Reading a nanobody's interface with a MoaD family protein

The surface this nanobody covers is a patch of strands bearing aromatic and aliphatic side chains, bordered by loops and short stretches of helix. It belongs to a MoaD family protein from unclassified Candidatus Bathyarchaeota. None of these binders has been made or assayed, and every structure and binding effect is a prediction.

Target sequence: MGEKDTLRVKVRYFTTLRELAGRAEEELVIKEGSTLADLIEEVASKYGKEAREYLYHRGKLERAYQAVYFLINGKNSKVLSGLKTRLRDGDVVAIIPPIGGGELEHGASSSPGKTAL

Starting nanobody: EVQLVESGGGLVQAGGSLRLSCVASGINVRNALLAWYRQPPGNERDWVATIYLEYTWYADSVKGRFTVSRDNAKNTLYLQMNSLEPEDTATYYCWDGPHEIWGQGTLVTVSS

Predicted complex (target, then binder):
């Protein structure tokens, strides 16, 4: 149980996923050898059909990967091994919505109620 | 159209400090997913730092020495680099995740 067959990974949620999960972040315990794809499935299974549709974008994980950004310890998963990236104990995964790079438009933002930084 | 323009690079002695700027157009840095990468001579690009909303992340090699920040009024991303080492010599790029746009880069040379 405290054996090396599980990993602890922190997952950070934003906007829609934050609302569906009811929390900004949590630790998940997953199997050693799990990939980013396995973690996404764990989250999708935990938070129901709406979370699954958000993450898999019409049933396709590849489309979600193109629309949603996954950071592993702040690093874009695309510069790692993408969905096949193996996770390590203590990793922090942030799931970033596709609209985080908004236009230079007056005050308009899809971000939840954040104050100016 | 999204554009990113880096500036502020130059020659600096080891132990010195330098602040890089990345002026953005076509996006709002306030809520953008932005990062700094660097490419040492003859090597591949390495991740340096990421900023999204109130969160920042740093590569282990720069933690405690580099700070990423932004100025929403100037629509500019910054990288403050302190305690520079010769190994920090690289072309530094800013990056916008959603559009996968890179700037042209700014060269930082740290002499021993």
């Amino acid at each position: 149980m405290g054996e090396k067959d599980t990993l602890r990974v922190k997952v950070r949620y934003f906007t829609t996923l934050r609302e569906l999960a009811g929390r900004a972040e949590e630790e998940l315990v997953i199997k050693e050898g799990s990939t980013l794809a396995d973690l996404i499935e764990e989250v999708a299974s935990k938070y129901g059909k709406e979370a699954r549709e958000y993450l898999y974008h019409r049933g396709k994980l590849e489309r979600a990967y193109q629309a949603v950004y996954f950071l592993i310890n702040g690093k874009n998963s695309k510069v790692l091994s993408g969905l096949k990236t193996r996770l390590r104990d203590g990793d922090v995964v942030a799931i970033i919505p596709p609209i985080g790079g908004g236009e230079l438009e007056h005050g308009a933002s899809s971000s939840p109620g954040k104050t100016a930084l | 159209e999204v554009q990113l323009v880096e500036s502020g690079g130059g020659l600096v002695q080891a132990g010195g400090s330098l602040r890089l700027s990345c002026v953005a157009s076509g996006i709002n840095v306030r809520n953008a997913l932005l990062a700094w990468y660097r490419q040492p001579p003859g090597n591949e690009r390495d991740w340096v730092a990421t900023i999204y909303l109130e969160y920042t992340w740093y590569a282990d090699s720069v933690k405690g020495r580099f700070t990423v920040s932004r100025d929403n009024a100037k629509n500019t991303l910054y990288l403050q680099m302190n305690s520079l080492e010769p190994e920090d010599t690289a072309t530094y790029y800013c990056w916008d995740g959603p559009h996968e746009i890179w700037g042209q880069g700014t060269l930082v040379t740290v002499s021993s």

Numbering is sequential along each chain, with no antibody scheme. Edits are always in the binder, and each design is compared with the working design, the best so far.

Q: Binder Tyr52, in CDR2, rests against target Phe14, Ile96 and Pro97. What does Tyr52Asn do?

A: The calculation strongly disfavors it and finds no reliable pose. A small polar amide probably cannot cover this hydrophobic cluster as a ring does.

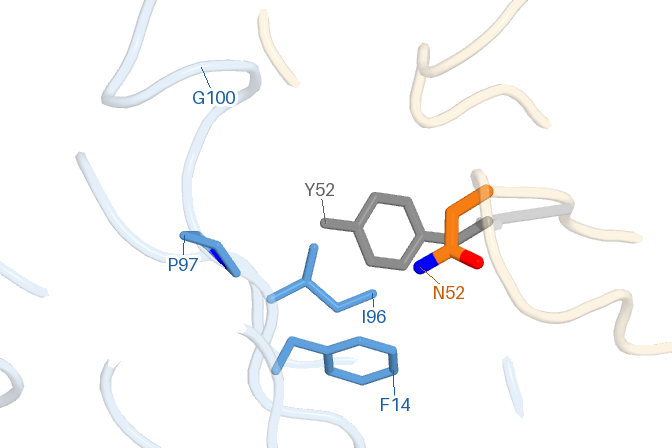
Tyr52Asn near target Phe14, Ile96 and Pro97, with the old side chain gray, the new one orange and target residues blue. In every panel, a dashed line is a polar contact in that particular model; the discussion ignores those that don't recur across predictions.

Q: Asn31, in CDR1, has no steady partner on the target. How does Asn31His fare?

A: It scores about level and is not kept. Histidine finds no partner either, which may explain the indifference, although the pose shifts and binder Trp57 reaches target Ala94.

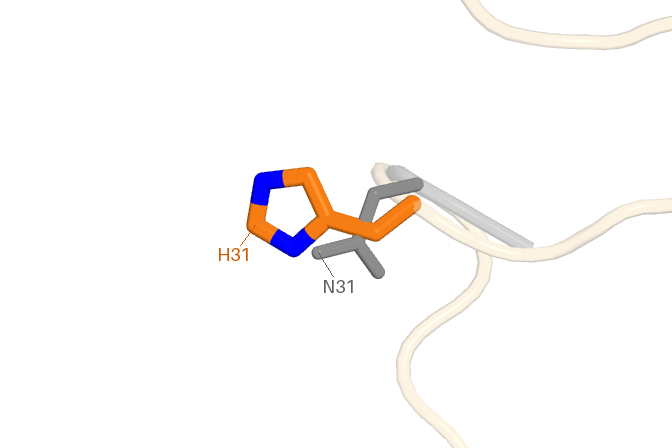
Asn31His, with the old binder laid onto the new pose and no target residue close enough to draw.

Q: Thr50, in CDR2, hydrogen bonds to the backbone of target Gly74. What follows from Thr50Glu?

A: A large predicted loss, with no dependable placement of the binder. Glutamate is longer and charged, and probably suits a close approach to the target's backbone poorly.

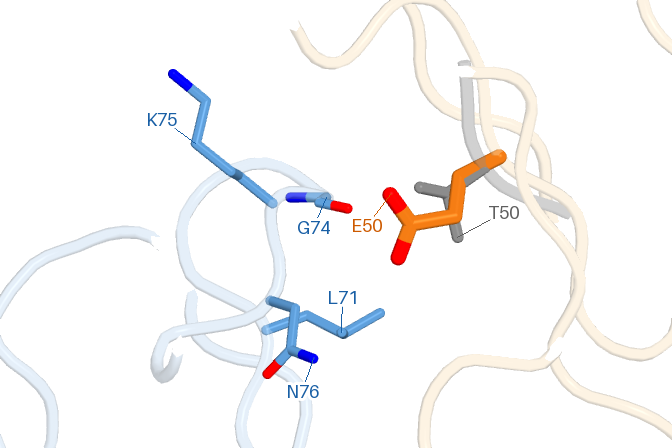
Thr50Glu laid onto the earlier pose, near target Leu71, Gly74, Lys75 and Asn76.

Q: Besides Tyr52 on its hydrophobic cluster, the binder has CDR2 Tyr55 on target Arg12 and Phe14, and CDR3 Trp95 on target Asn76. What about Tyr52Glu/Tyr55Lys/Trp95Phe?

A: This design scores far below the working design, and its pose is uncertain. Trading two rings for charges beside target Phe14 is a plausible cause, but the three effects cannot be separated.

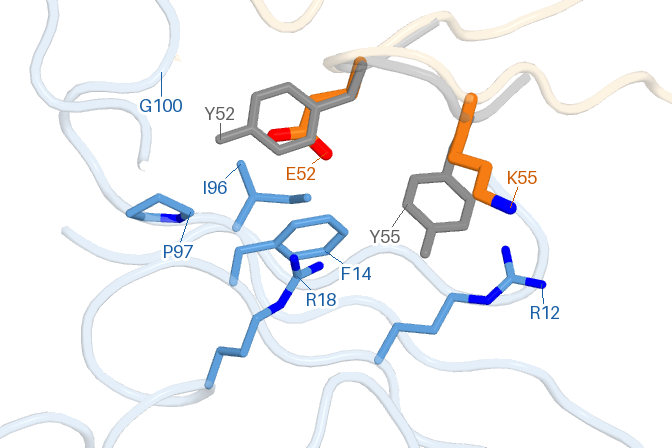
Tyr52Glu and Tyr55Lys laid onto the earlier pose, near target Arg12, Phe14, Ile96 and Pro97.

Q: Glu100, in CDR3, forms a salt bridge with target Lys78. What is the effect of Glu100Ala?

A: The score is essentially unchanged, and the starting sequence stays. The bridge goes, as do backbone hydrogen bonds from binder Gly97 and Pro98 to target Tyr69. In the shifted pose, binder Tyr52 picks up target Ile99 and binder Trp57 meets target Ala94. Either these contacts compensate or the bridge contributes little.

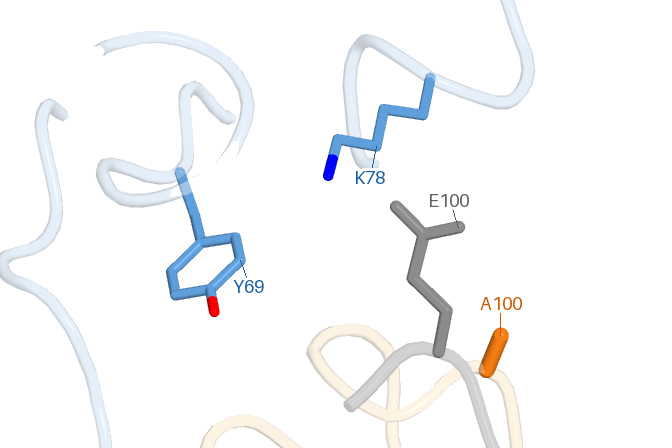
Glu100Ala with target Tyr69 and Lys78.

Q: Binder Pro98, in CDR3, lies against target Tyr69 and hydrogen bonds to it through the backbone. With Tyr52 on its cluster and Glu100 paired with target Lys78, how does Tyr52Phe/Pro98Arg/Glu100Asp compare?

A: It is favored by the calculation and becomes the working design. Phe52 keeps the tyrosine's three partners, so the hydroxyl seems dispensable. Arg98 retains both Tyr69 interactions, adds packing on target Ile99 and hydrogen bonds to the backbone of target Pro97. Asp100 has no steady contact. The pose moves, bringing binder Trp57 onto target Ala94 and costing binder Gly97 its bond to Tyr69. Arginine's reach is an attractive explanation, though no edit is isolated here.

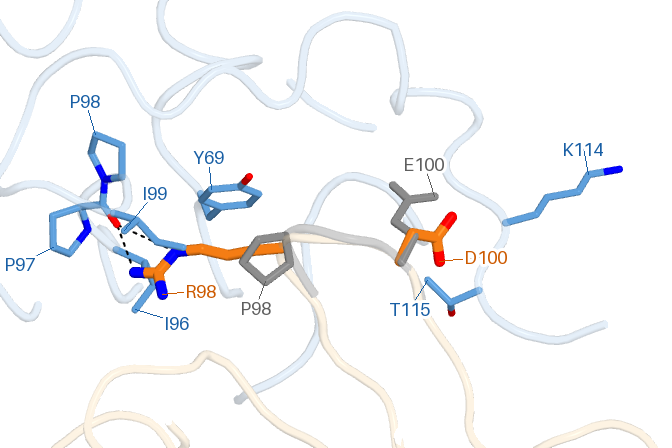
Pro98Arg and Glu100Asp near target Tyr69, Pro97 and Ile99, with the old binder laid onto the new pose.

Q: CDR1 Leu33 now touches target Leu71, Tyr55 lies on target Arg12 and Phe14, and Arg98 spans target Tyr69, Pro97 and Ile99. What does Leu33Ile/Tyr55Phe/Arg98Pro do?

A: It is predicted to destabilize the complex greatly. Ile33 touches more of the target, meeting Tyr69, Leu71 and Ile96, but Phe55 loses Arg12 and the proline keeps only packing on Tyr69. Binder Phe52 also slips off target Pro97. Losing arginine's hydrogen bonds may contribute, alongside the other changes.

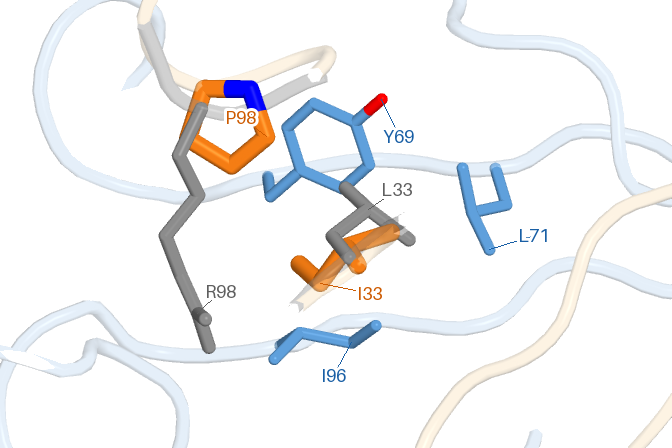
Arg98Pro and Leu33Ile near target Tyr69, Leu71 and Ile96, with the old binder laid onto the new pose.

Q: Arg98 both packs against the target and hydrogen bonds to it. How does Arg98Leu fare alone?

A: It is far inferior by the score, with no trustworthy pose. Leucine offers hydrophobic surface but lacks arginine's length and hydrogen-bond donors, so packing alone seems insufficient here.

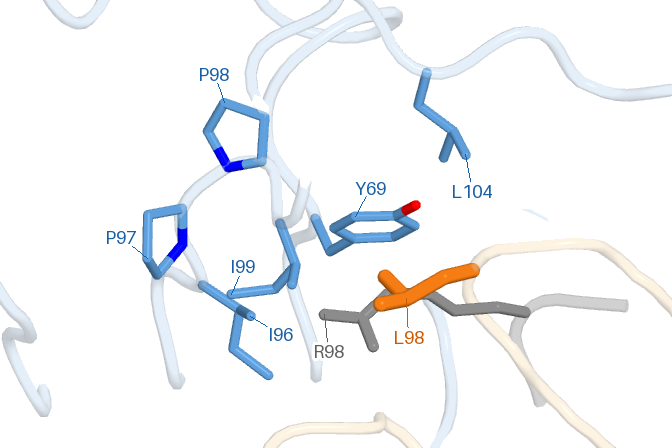
Arg98Leu near target Tyr69, Pro97 and Ile99.

Q: Phe52 and Tyr55 share target Phe14, while Asp100 has no steady partner. What comes of Phe52Leu/Tyr55Gln/Asp100Glu?

A: The predicted loss is large, and the binder finds no settled position. Removing both rings is the likelier cause, since the starting design accommodates Glu100, but neither ring's share is known.

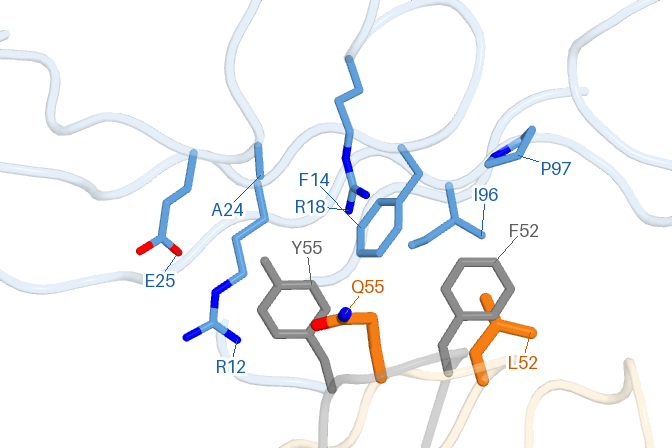
Tyr55Gln and Phe52Leu near target Arg12, Phe14, Ile96 and Pro97.

Q: Thr50 sits against target Gly74, Phe52 covers the hydrophobic cluster, and CDR2 Glu54 forms a salt bridge with target Arg18. What about Thr50Arg/Phe52Tyr/Glu54Ile?

A: The calculation heavily disfavors the combination and cannot place it with confidence. Tyrosine already fits at 52 in the starting design, so suspicion falls on the bulky arginine and the removed acid.

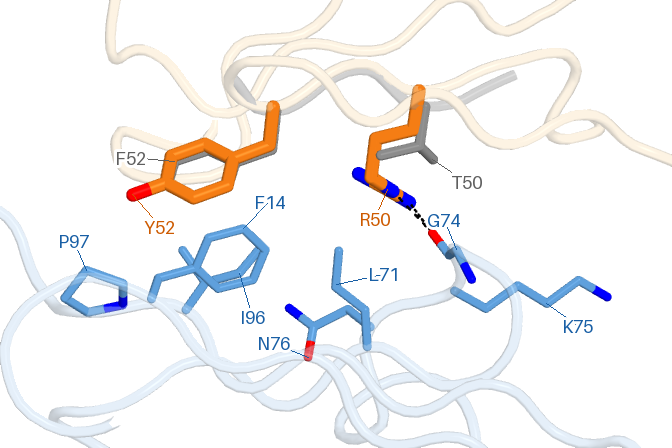
Phe52Tyr and Thr50Arg near target Phe14, Gly74, Ile96 and Pro97.

Q: Thr50 packs on target Gly74 and bonds to its backbone. What does Thr50Ile do?

A: It scores far below the working design and yields no convincing pose. Isoleucine keeps the branched shape but is larger and has no hydroxyl. Together with the glutamate result, this suggests a tight site suited to a small hydrogen-bonding side chain.

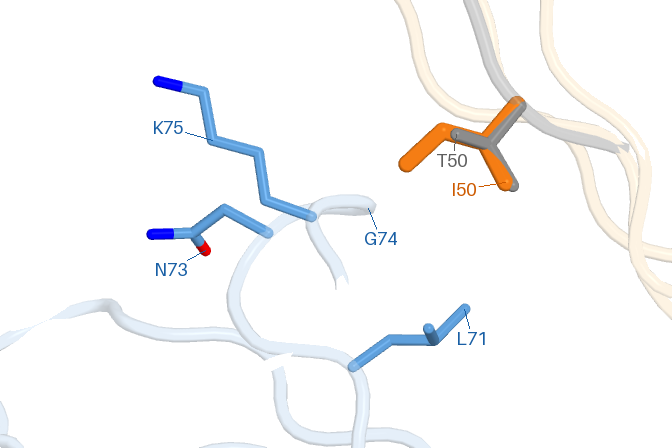
Thr50Ile laid onto the earlier pose, near target Leu71, Asn73, Gly74 and Lys75.

Q: Trp57, in CDR2, covers target Leu71, Asn73, Gly74 and Ala94. How does Trp57Leu compare?

A: A large predicted loss results, and the docking becomes uncertain. Leucine probably cannot span the strand and loop residues that the broad indole covers.

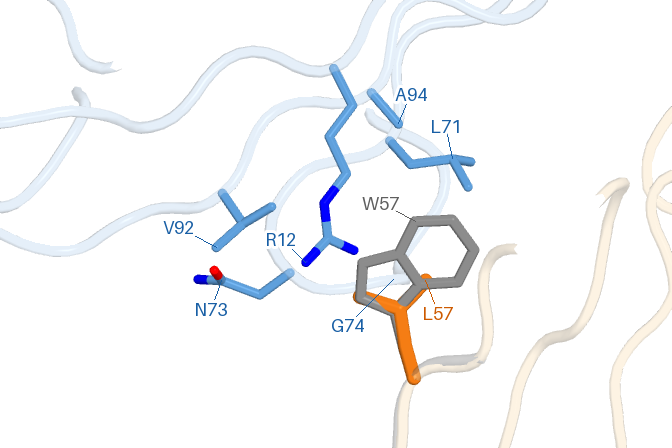
Trp57Leu laid onto the earlier pose, near target Leu71, Asn73, Gly74 and Ala94.

Q: CDR1 Asn28 has no steady contact, Glu54 pairs with target Arg18, and Arg98 reaches target Tyr69, Pro97 and Ile99. What follows from Asn28Thr/Glu54Asp/Arg98Gly?

A: This design is much inferior by the score. Thr28 remains unengaged, the shorter Asp54 loses the salt bridge, and Gly98 keeps only the backbone bond to Tyr69. Binder Phe52 gains target Ile99 as the pose shifts. The lost reach at 54, 98 or both is the probable cost.

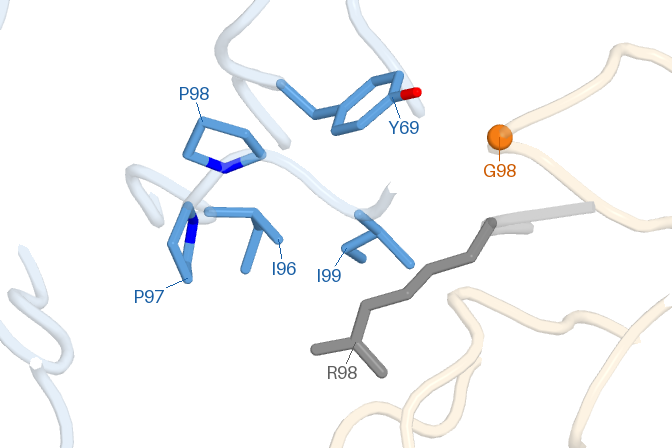
Arg98Gly near target Tyr69, Pro97 and Ile99.

Q: His99, in CDR3, only grazes target Ile99. What is the effect of His99Asn?

A: The calculation is about neutral, and histidine stays. Asparagine makes no steady contact, but in this pose there seems little to lose.

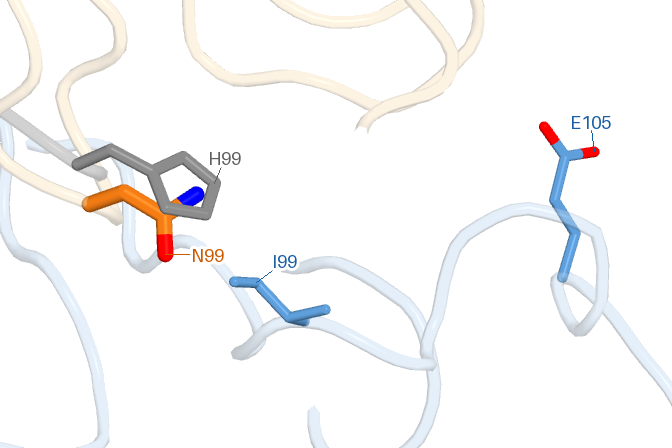
His99Asn near target Ile99 and Glu105.

Q: Leu33 rests on target Leu71. What does Leu33Gly do?

A: It is predicted to stabilize the complex and is carried forward. Gly33 merely brushes target Tyr69, but the binder resettles. Its Trp95 gains target Val79, its Gly97 backbone bonds to target Lys78, and its Arg98 bonds to the backbone of target Tyr65. Binder Trp57 leaves target Ala94, and Arg98 gives up its backbone bond to Tyr69. Removing the side chain probably makes room for CDR3 to seat differently.

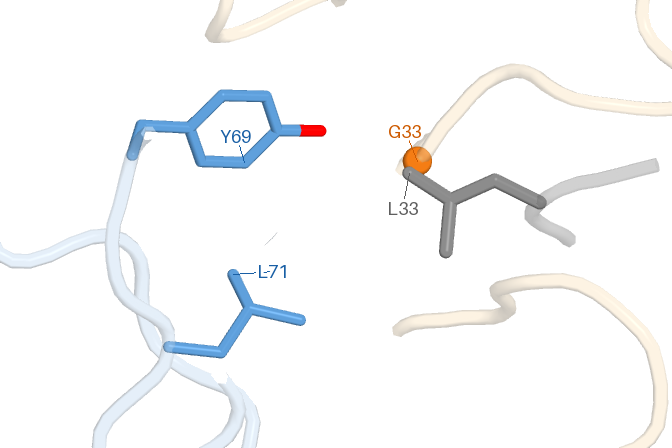
Leu33Gly with target Tyr69 and Leu71.

Q: CDR1 Gly26 has no steady partner, Gly33 lightly touches target Tyr69, and Gly97 bonds to target Lys78. How does Gly26Ile/Gly33Met/Gly97Thr fare?

A: It scores far below the new working design. Ile26 finds no partner, Met33 packs on target Tyr69, Leu71 and Ile96, and Thr97 loses the Lys78 bond, just skimming target Asn76. Binder Arg98 regains its bond to Tyr69 but loses those to the backbone of target Tyr65 and Ala67. Added bulk at 33 or 97 may undo the CDR3 seating.

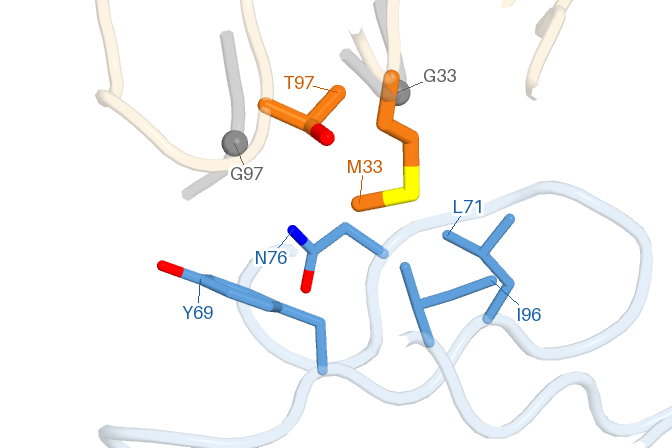
Gly33Met and Gly97Thr near target Tyr69, Leu71, Asn76 and Ile96.

Q: Arg98 now bonds to the backbone of target Tyr65, Ala67 and Pro97 and packs on target Tyr65, Tyr69 and Ile99. Binder His99 lies on Tyr65, and Asp100 grazes target Lys78. What about Arg98Thr/His99Ser/Asp100Glu?

A: The calculation disfavors it by a wide margin. Thr98 makes just a hydrogen bond to Tyr69, Ser99 has no steady contact, and Glu100 packs on Lys78. Binder Leu53 moves from target Phe14 to Leu104. Shorter side chains at 98 and 99 probably cannot maintain the CDR3 network.

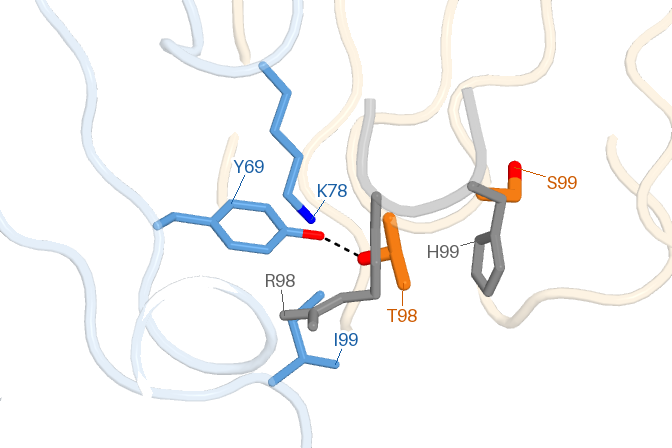
Arg98Thr and His99Ser near target Tyr69, Lys78 and Ile99, with the old binder laid onto the new pose.

Q: Asn31 is still unengaged, while Arg98 holds its backbone bonds and shares target Tyr65 with His99. What comes of Asn31Tyr/Arg98Val/His99Leu?

A: The predicted loss is large. Tyr31 reaches target Ile99, and Val98 packs on target Tyr69 with a backbone bond to target Lys78, but Leu99 has no steady partner. These new contacts apparently cannot replace the network around arginine, although the edits are not tested separately.

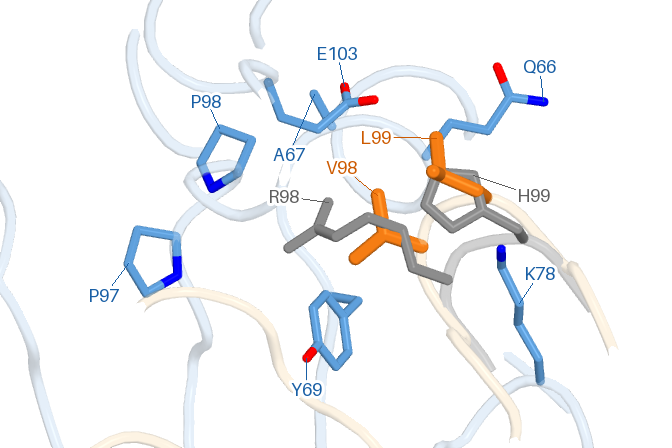
Arg98Val and His99Leu near target Ala67, Tyr69, Lys78 and Pro97.

The best design overall carries Leu33Gly/Tyr52Phe/Pro98Arg/Glu100Asp. It scores far above the start, and its predicted interface is moderately confident.

Final nanobody: EVQLVESGGGLVQAGGSLRLSCVASGINVRNAGLAWYRQPPGNERDWVATIFLEYTWYADSVKGRFTVSRDNAKNTLYLQMNSLEPEDTATYYCWDGRHDIWGQGTLVTVSS

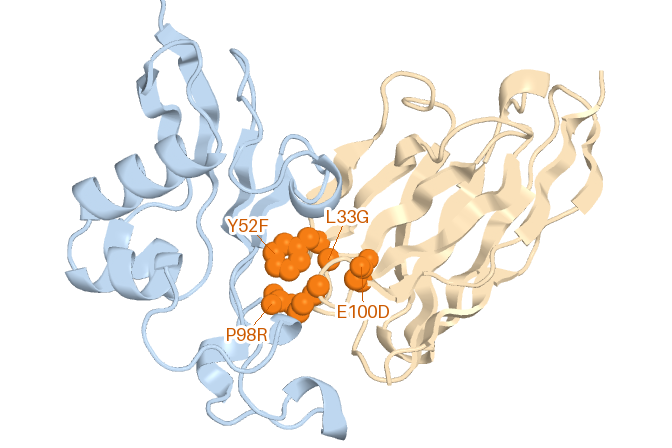
The final complex, with the target pale blue, the binder pale orange and side chains that differ from the start as orange spheres.

For this target, the predictions favor a CDR2 with an aromatic ring at 52 over target Phe14, Ile96 and Pro97, a broad tryptophan at 57 over target Leu71, Asn73 and Gly74, and a small threonine at 50 bonding to the Gly74 backbone. Binder Leu53 and Tyr55 add cover on target Phe14, with framework Trp47 on target Gly74 and Lys75 and CDR3 Trp95 on target Asn76 and Val79, though none of these is tested alone.

They also favor arginine at binder position 98, long enough to pack on target Tyr65, Tyr69 and Ile99 while bonding to nearby backbone, and glycine at 33, apparently to give CDR3 room. The salt bridge to target Lys78 looks optional. The changes to avoid, by these calculations, are removing the rings at 52 or 57, enlarging or charging position 50, shortening Arg98, and probably restoring bulk at 33, even when it adds contacts.